# Designing an antibody Fv against a Halobacterial output domain-containing protein

The target was a Halobacterial output domain-containing protein from Pseudoalteromonas, possibly a single domain of it.

Target sequence: MEVRFEKTSIITLESLREPVLSEVSDALYALQAAPNIEALVSVLGDDVELVDDMHFNIAIKLNYQHVAACLKVELKNNEEVIVTLNSYD

Starting Fv, numbered sequentially along each chain: VH: QVQLQQSGSEMARPGASVKLPCKASGDTNFIDVYHWVKQRHGHGPEWIGNIYPQIFYINYAEKFKNKVTLTVDRSSRTVYMHLSRLTSEDSAVYYCTRYSELTYSQYWGQGTSLTVSS VL: DILMTQTPLSLPVSLGDQASISCRSSQNLLESDGYTYLEWYLQRPGQSPKLLIYKVSNRYSGVPDRFSGSGSGTDFTLKISRVEAEDLGIYYCFQDYDDYYTFGGGTKLEIK

Co-folded model of the target and the binder:
Amino acid sequence: MEVRFEKTSIITLESLREPVLSEVSDALYALQAAPNIEALVSVLGDDVELVDDMHFNIAIKLNYQHVAACLKVELKNNEEVIVTLNSYD
Amino acid sequence: QVQLQQSGSEMARPGASVKLPCKASGDTNFIDVYHWVKQRHGHGPEWIGNIYPQIFYINYAEKFKNKVTLTVDRSSRTVYMHLSRLTSEDSAVYYCTRYSELTYSQYWGQGTSLTVSS
Amino acid sequence: DILMTQTPLSLPVSLGDQASISCRSSQNLLESDGYTYLEWYLQRPGQSPKLLIYKVSNRYSGVPDRFSGSGSGTDFTLKISRVEAEDLGIYYCFQDYDDYYTFGGGTKLEIK
């Protein structure tokens, strides 16, 4: 899917440091590589939370269970998404 | 301290492809976004696209989506711009620039002069 | 695409004059965070563009206080209170709205 960030998320993205940086990058790679949500869920499993027909979230977890960030995803169409990045640490 | 090293001149024939380097020296984290800008002689600059070196996130201006591919080599801290199917319209100076929205720090390469001629 | 229109195309001045350069966007540039990411650049002959002003009115590091930016929505202005020889060149406005980036057409500041 084609990914674009909300402007406010660009500052958050630039502030990321390891280990969160690598986990966000991996999630973005999976999101961009997936042709649809079903394919994304097959790769990321429980980290994907469906919110409604147009929205889902990807939890960024460290050390198995600590949620350090979240990608909030809005479907614009079948091939394009808008992403908001929230960092909790 | 960050310096962006570009090749000074490149020559190519119509229909060929070129790969323009932008080597970042002194960029210890190699995190901030790199942009490419085209400027034809006697014209204003045009934004081509950007690439985040540490995150797989790349954007292109619509005009350049089918002309340009951006890549990065993290080990050499080098960003590359690939131009395909060259024409005389591709003859221009190509700048790379590193920019941070967080700190507003900005660095420019000296530009690569590309000449496409038969 | 967002169009950025600059006026005038050429601005002849004498040293010490005030100068005023206008930039107009085809749509409102106000972002959801309440900021407008409008920048001004100076390009001297044979050089890369240099950032002068970011977020409409903030001077970049090392830029003299004779440069000021203002505006909102679709209309933006760069002012130079007293033009010096080093200020000659081409000025570009630049917008960053939702990761879509566009330069204006340029305004050449030159000696009468």

All structures and outcomes described here were computed, and none rests on a binding measurement.

## The heavy-chain loops

Trial 1 changed heavy-chain Tyr57 to Phe and Ser100 to Arg. Tyr57 had rested against target Val3, Phe5 and Leu13 and hydrogen-bonded to the Phe5 backbone, while Ser100 had hydrogen-bonded to target Glu14. The pair was predicted to weaken binding relative to the parent, the best design so far, which was therefore kept. The variant could not be placed reliably on the target. The missing tyrosine hydroxyl or the bulk of arginine may have been responsible.

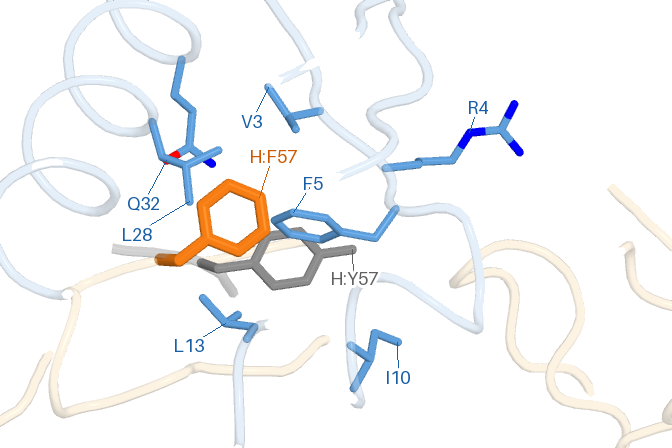
Heavy-chain Tyr57 to Phe near target Val3, Phe5 and Leu13, with the old side chain gray, the new one orange and target residues blue. The close-ups each come from a single predicted structure, whose polar contacts are dashed; the description keeps to bonds found in a majority of the models.

In trial 2, heavy-chain Asp32, close to the like-charged target Glu14, became Phe. Heavy-chain Ile55, which lay against target Leu13, Leu21 and Ser25, became Thr. The result was computed to be strongly unfavorable, and no dependable binding geometry emerged. Threonine may have been too polar for the two leucines, although the new phenylalanine could also have contributed.

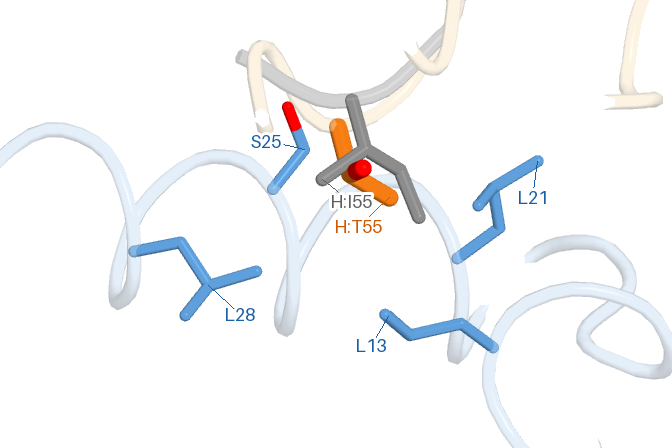
Heavy-chain Ile55 to Thr, with target Leu13, Leu21, Ser25 and Leu28.

Trial 3 changed heavy-chain Asp32, beside target Glu14, to Tyr, and light-chain Asp96, a salt-bridge partner of target Lys7, to Glu. Predicted binding was essentially unchanged, so the parent stayed. Tyr32 leaned against Glu14 and Glu96 preserved the salt bridge, suggesting that either acid could reach the lysine.

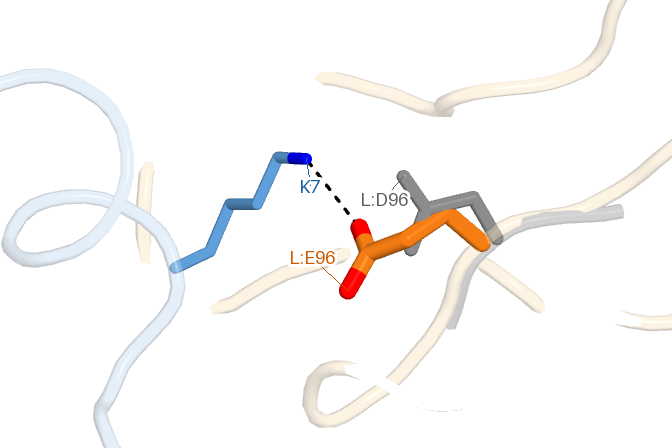
Light-chain Asp96 to Glu beside target Lys7.

Trial 4 combined heavy-chain Phe56 to Ser with heavy-chain Tyr99 to His. Phe56 had contacted target Tyr29 and Gln32, with a backbone hydrogen bond to the latter, whereas Tyr99 had only grazed target Glu14. The pair was computed to be neutral. Ser56 gave up the packing but kept the backbone bond, and His99 remained peripheral. The ring at 56 seemed dispensable, perhaps helped by new packing from heavy-chain Ile31 and Tyr52.

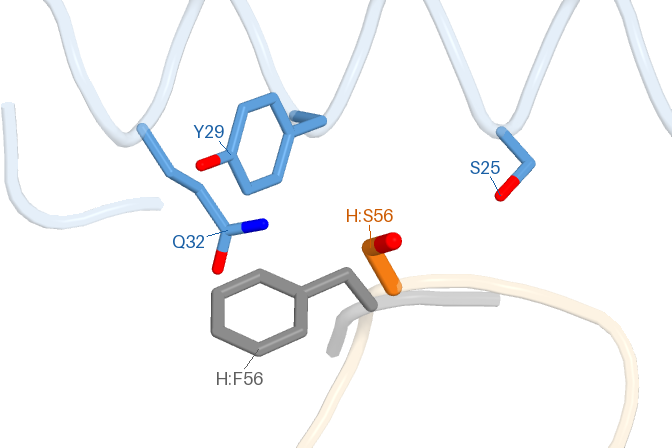
Heavy-chain Phe56 to Ser, with target Ser25, Tyr29 and Gln32.

Trial 5 changed heavy-chain Ile55 to Val and Tyr57 to Gln. Both old side chains had touched target Leu13, with Ile55 extending to Leu21 and Ser25, and Tyr57 to the strand carrying Val3 and Phe5. Binding was predicted to weaken sharply, and the variant's placement was uncertain. Trimming one side chain and removing the other's ring probably left too little cover for this hydrophobic surface.

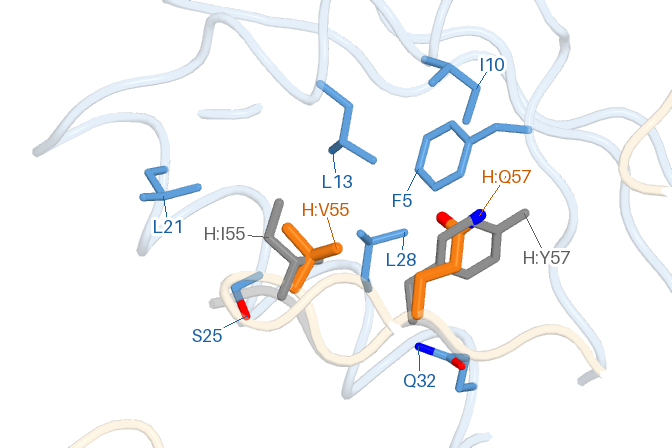
Heavy-chain Ile55 to Val and Tyr57 to Gln, overlaid on the parent's pose, with target Phe5, Leu13, Leu21 and Ser25.

Trial 6 paired heavy-chain Asp32 to Asn, next to target Glu14, with heavy-chain Phe56 to Ser, at the contact with target Tyr29 and Gln32. The computed effect was negligible. Asn32 replaced the like-charge pairing with a hydrogen bond to Glu14, and Ser56 again kept the backbone bond. The lack of a gain suggested that the original repulsion had cost little.

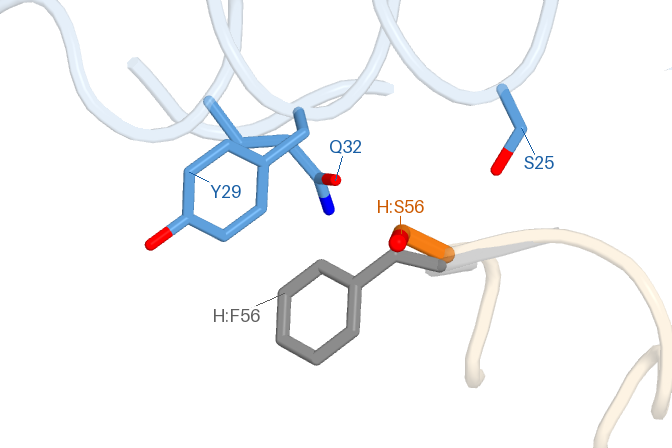
Heavy-chain Phe56 to Ser facing target Ser25, Tyr29 and Gln32.

In trial 7, heavy-chain Ser100 became Ala and Leu102 became Tyr. Both had hydrogen-bonded to target Glu14, the leucine through a backbone bond. Predicted binding held level. Ala100 scarcely reached Glu14, but Tyr102 kept the backbone bond and settled against target Glu14 and Ser15. Heavy-chain Tyr52 gained a hydrogen bond to Glu14, possibly standing in for the serine.

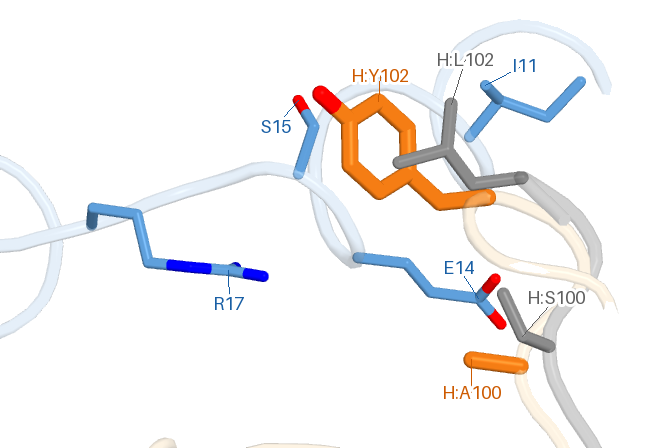
Heavy-chain Leu102 to Tyr and Ser100 to Ala, with target Ile11, Glu14, Ser15 and Arg17.

## Target Lys7 and the hydrophobic surface

Trial 8 changed heavy-chain Ser100, the hydrogen-bond partner of target Glu14, to Thr, and light-chain Glu31, which lay along target Lys7, to Gln. This was computed to be neither favorable nor unfavorable. Thr100 made only marginal contact, while Gln31 still lay along Lys7. Neither the serine's bond nor the glutamate's charge appeared essential.

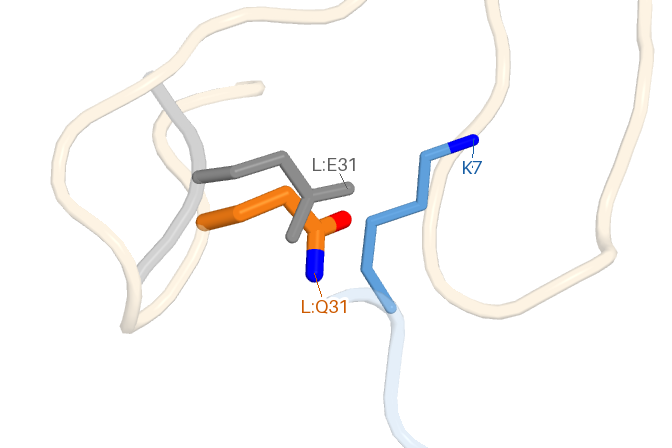
Light-chain Glu31 to Gln beside target Lys7.

Trial 9 changed heavy-chain Ile55 to Val and Phe56 to Asn, neighbors that had together covered target Leu13, Leu21, Ser25, Tyr29 and Gln32. No appreciable shift in binding was predicted. Val55 retained Leu13 and Ser25 but lost Leu21, and Asn56 only brushed Tyr29 and Gln32. Since valine was tolerated here, the loss of Tyr57 became the likelier explanation for trial 5.

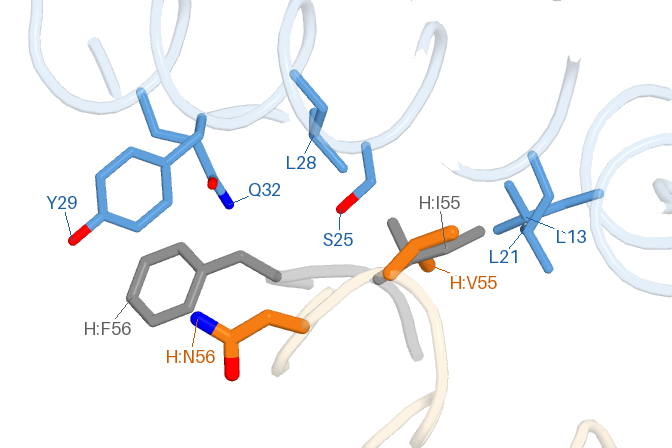
Heavy-chain Ile55 to Val and Phe56 to Asn, with target Leu13, Leu21, Ser25, Tyr29 and Gln32.

In trial 10, light-chain Tyr37, which flanked target Lys7, became Trp. Light-chain Tyr100, which had both packed against and hydrogen-bonded to target Arg4, became Leu. The variant was computed to be on a par with the parent. Trp37 still flanked Lys7, while Leu100 had no persistent contact. Either the Arg4 contact mattered little or other adjustments offset its loss.

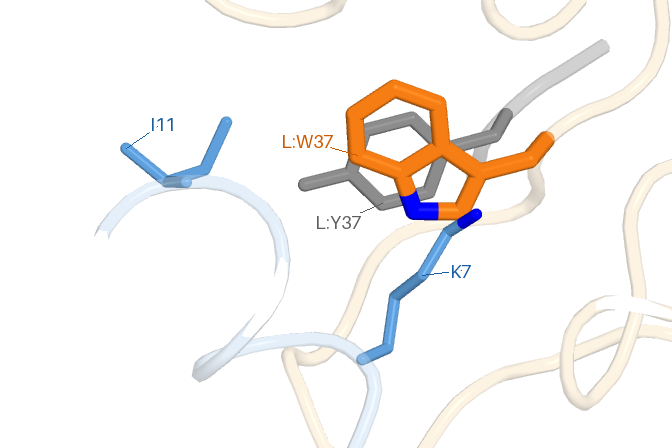
Light-chain Tyr37 to Trp, with target Lys7 and Ile11.

Trial 11 combined heavy-chain Tyr57 to Phe, at the contact with target Val3, Phe5 and Leu13, with light-chain Asp96 to Tyr, at the salt bridge to target Lys7. The changes were computed to be unfavorable. Phe57 touched target Val3, Phe5 and Gln32 but lost Leu13 and the bond to the Phe5 backbone. Tyr96 packed against Lys7 and made a backbone hydrogen bond, without the salt bridge. Either missing polar interaction could have accounted for the decline.

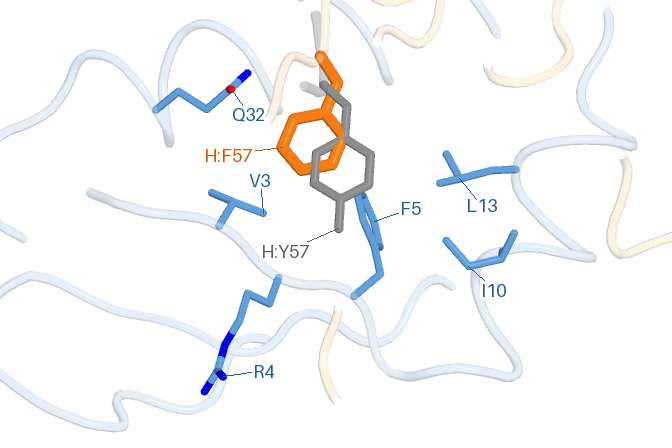
Heavy-chain Tyr57 to Phe among target Val3, Phe5, Leu13 and Gln32.

## The light-chain loops and the target's first strand

Trial 12 changed light-chain Glu31 to Tyr and Asp99 to Glu. Glu31 had rested on target Lys7, and Asp99 had only skimmed target Arg4, Phe5 and Ile10. The pair was predicted to strengthen binding and was carried forward as the new parent. Tyr31 kept the Lys7 packing and added hydrogen bonds to target Glu6 and the Lys7 backbone. Glu99 packed against all three of its neighbors and bonded to the Phe5 backbone, while heavy-chain Tyr57 moved its bond from there to the target Val3 backbone. Longer reach probably helped, though the two changes were not tested separately.

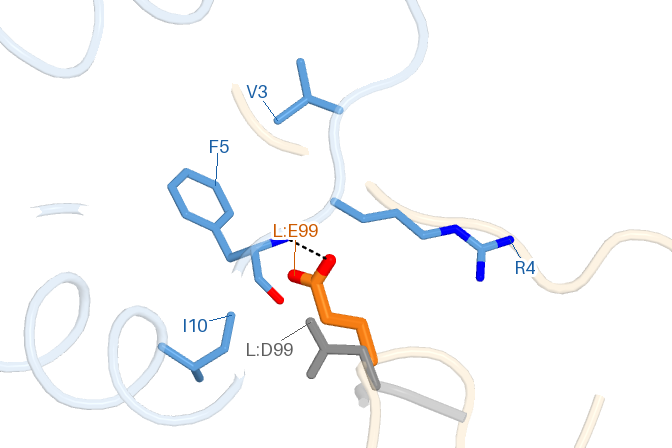
Light-chain Asp99 to Glu, with target Val3, Arg4, Phe5 and Ile10.

Trial 13 changed light-chain Asp33, which touched target Thr8, to Glu, and light-chain Tyr97, at the fringe of target Lys7, to Met. Binding was predicted to weaken, and the parent was retained. Both new residues made much the same contacts as before, and light-chain Glu99 even gained a salt bridge to target Arg4. The contacts did not explain the loss.

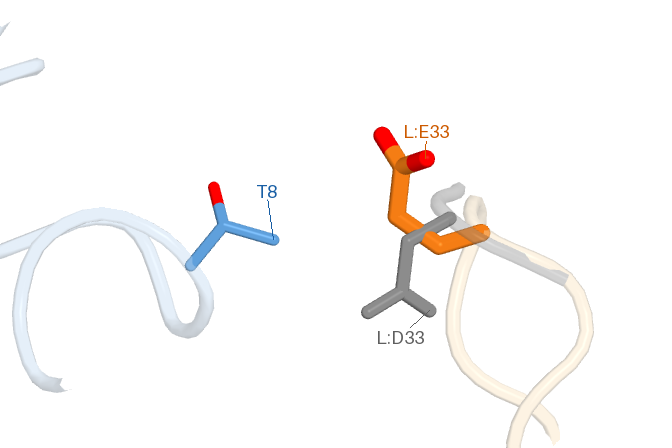
Light-chain Asp33 to Glu beside target Thr8.

## Along the target's helices

In trial 14, heavy-chain Asp32, still near target Glu14, became Glu, and heavy-chain Leu102, now resting on target Ile11, became Lys. The combination was computed to be favorable, and both changes passed into the next parent. Glu32 remained close to Glu14, and Lys102 kept the Ile11 contact, while heavy-chain Tyr57 lost target Leu13. These contacts offered no clear explanation. The lysine's charge may have suited the acidic target, but no new salt bridge appeared.

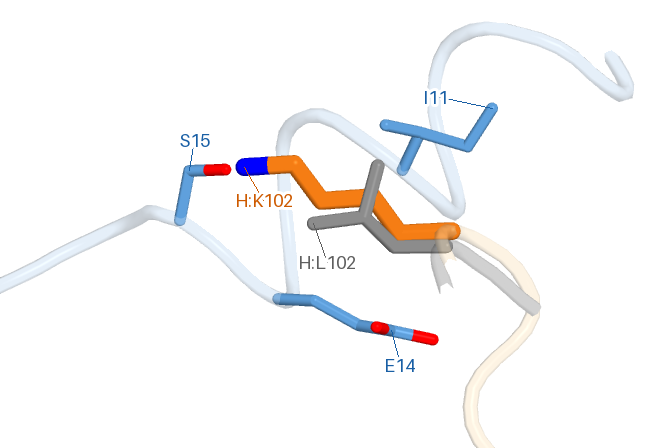
Heavy-chain Leu102 to Lys, with target Ile11, Glu14 and Ser15.

Trial 15 changed heavy-chain Ile31, which lay against target Arg17, to Trp. It also changed light-chain Tyr31, bonded to target Glu6 and the Lys7 backbone, to Arg. A large weakening of binding was predicted. Trp31 found no stable contact, and Arg31 formed a salt bridge with Glu6 but lost the backbone bond. Heavy-chain Ile55, Phe56 and Asn59 also lost contacts, suggesting a wider disturbance that one salt bridge could not repay.

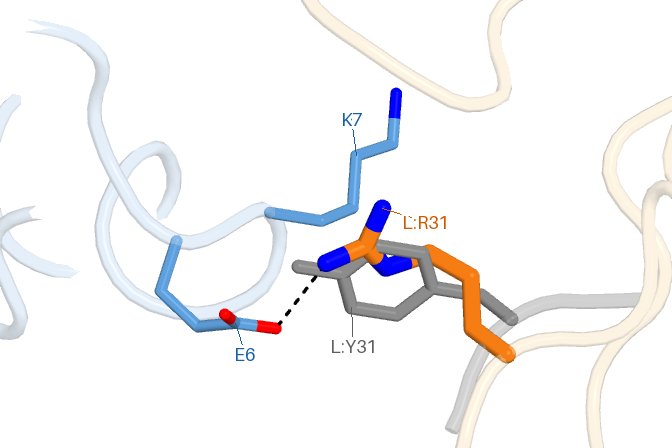
Light-chain Tyr31 to Arg, with target Glu6 and Lys7.

Trial 16 changed heavy-chain Tyr57 to Glu and Glu101 to Thr. Tyr57 had covered target Val3 and Phe5 and bonded to the Val3 backbone. Glu101 had made a salt bridge to target Lys7, packing against Ile10 and a backbone bond with Glu14. The pair was computed to be highly unfavorable. Glu57 touched Phe5 and bonded to target Gln32 but lost Val3, while Thr101 bonded only to Glu14. Putting a charge on a hydrophobic patch and removing a salt bridge were both plausible causes.

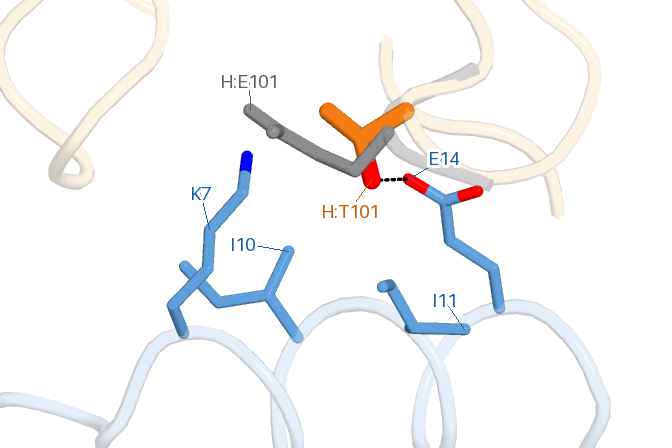
Heavy-chain Glu101 to Thr, with target Lys7, Ile10, Ile11 and Glu14.

Trial 17 changed heavy-chain Phe56 to Val and light-chain Tyr37 to Pro. Phe56 had packed against target Ser25 and Tyr29, with backbone bonds to Ser25 and Gln32, and Tyr37 had flanked target Lys7. The changes were predicted to weaken binding and were not kept. Val56 retained only the Gln32 bond, Pro37 lost steady contact, and light-chain Tyr31 lost its bond to target Glu6. Because earlier replacements of Phe56 had been tolerated, albeit in a different parent, proline distorting the light-chain loop was the likelier cause.

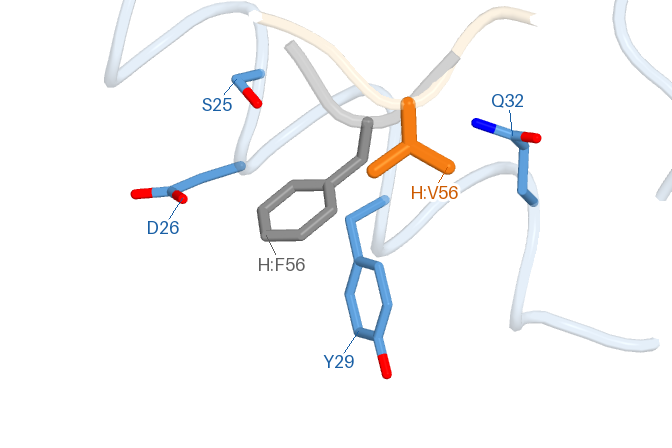
Heavy-chain Phe56 to Val, with target Ser25, Asp26, Tyr29 and Gln32.

## What the target wants from a binder

The best design came from trial 14 and carried light-chain Glu31 to Tyr and Asp99 to Glu, with heavy-chain Asp32 to Glu and Leu102 to Lys. It was predicted to bind far more strongly than the starting Fv, with moderate confidence in the modelled interface.

Final sequence: VH: QVQLQQSGSEMARPGASVKLPCKASGDTNFIEVYHWVKQRHGHGPEWIGNIYPQIFYINYAEKFKNKVTLTVDRSSRTVYMHLSRLTSEDSAVYYCTRYSEKTYSQYWGQGTSLTVSS VL: DILMTQTPLSLPVSLGDQASISCRSSQNLLYSDGYTYLEWYLQRPGQSPKLLIYKVSNRYSGVPDRFSGSGSGTDFTLKISRVEAEDLGIYYCFQDYDEYYTFGGGTKLEIK

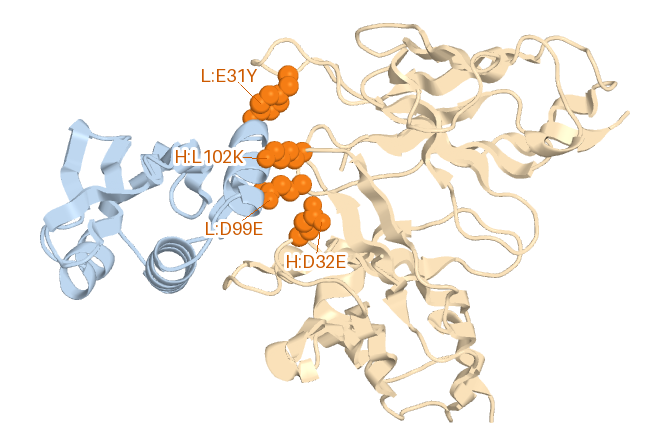
The final complex, with the target pale blue, the binder pale orange and side chains that differ from the start as orange spheres.

Because changes came in pairs, the preferences at single positions remained inferences. On the target's hydrophobic surface, the predictions favored tyrosine at heavy-chain 57, offering a ring to Val3 and Phe5 and a hydroxyl to the strand backbone, and an aliphatic residue at heavy-chain 55. Around target Lys7, they favored acids at heavy-chain 101 and light-chain 96 and an aromatic ring at light-chain 37. They also favored light-chain Tyr31 and Glu99, which reached exposed target backbone, and the pairing of heavy-chain Glu32 with Lys102. Heavy-chain 56 and small residues at heavy-chain 100 allowed more latitude.

The predictions argued against replacing heavy-chain Tyr57 or removing the salt bridges to target Lys7. Variants with heavy-chain Trp31, Thr55 or Arg100, or light-chain Arg31 or Pro37, also fared poorly, as did the mild-looking pair of light-chain Glu33 and Met97.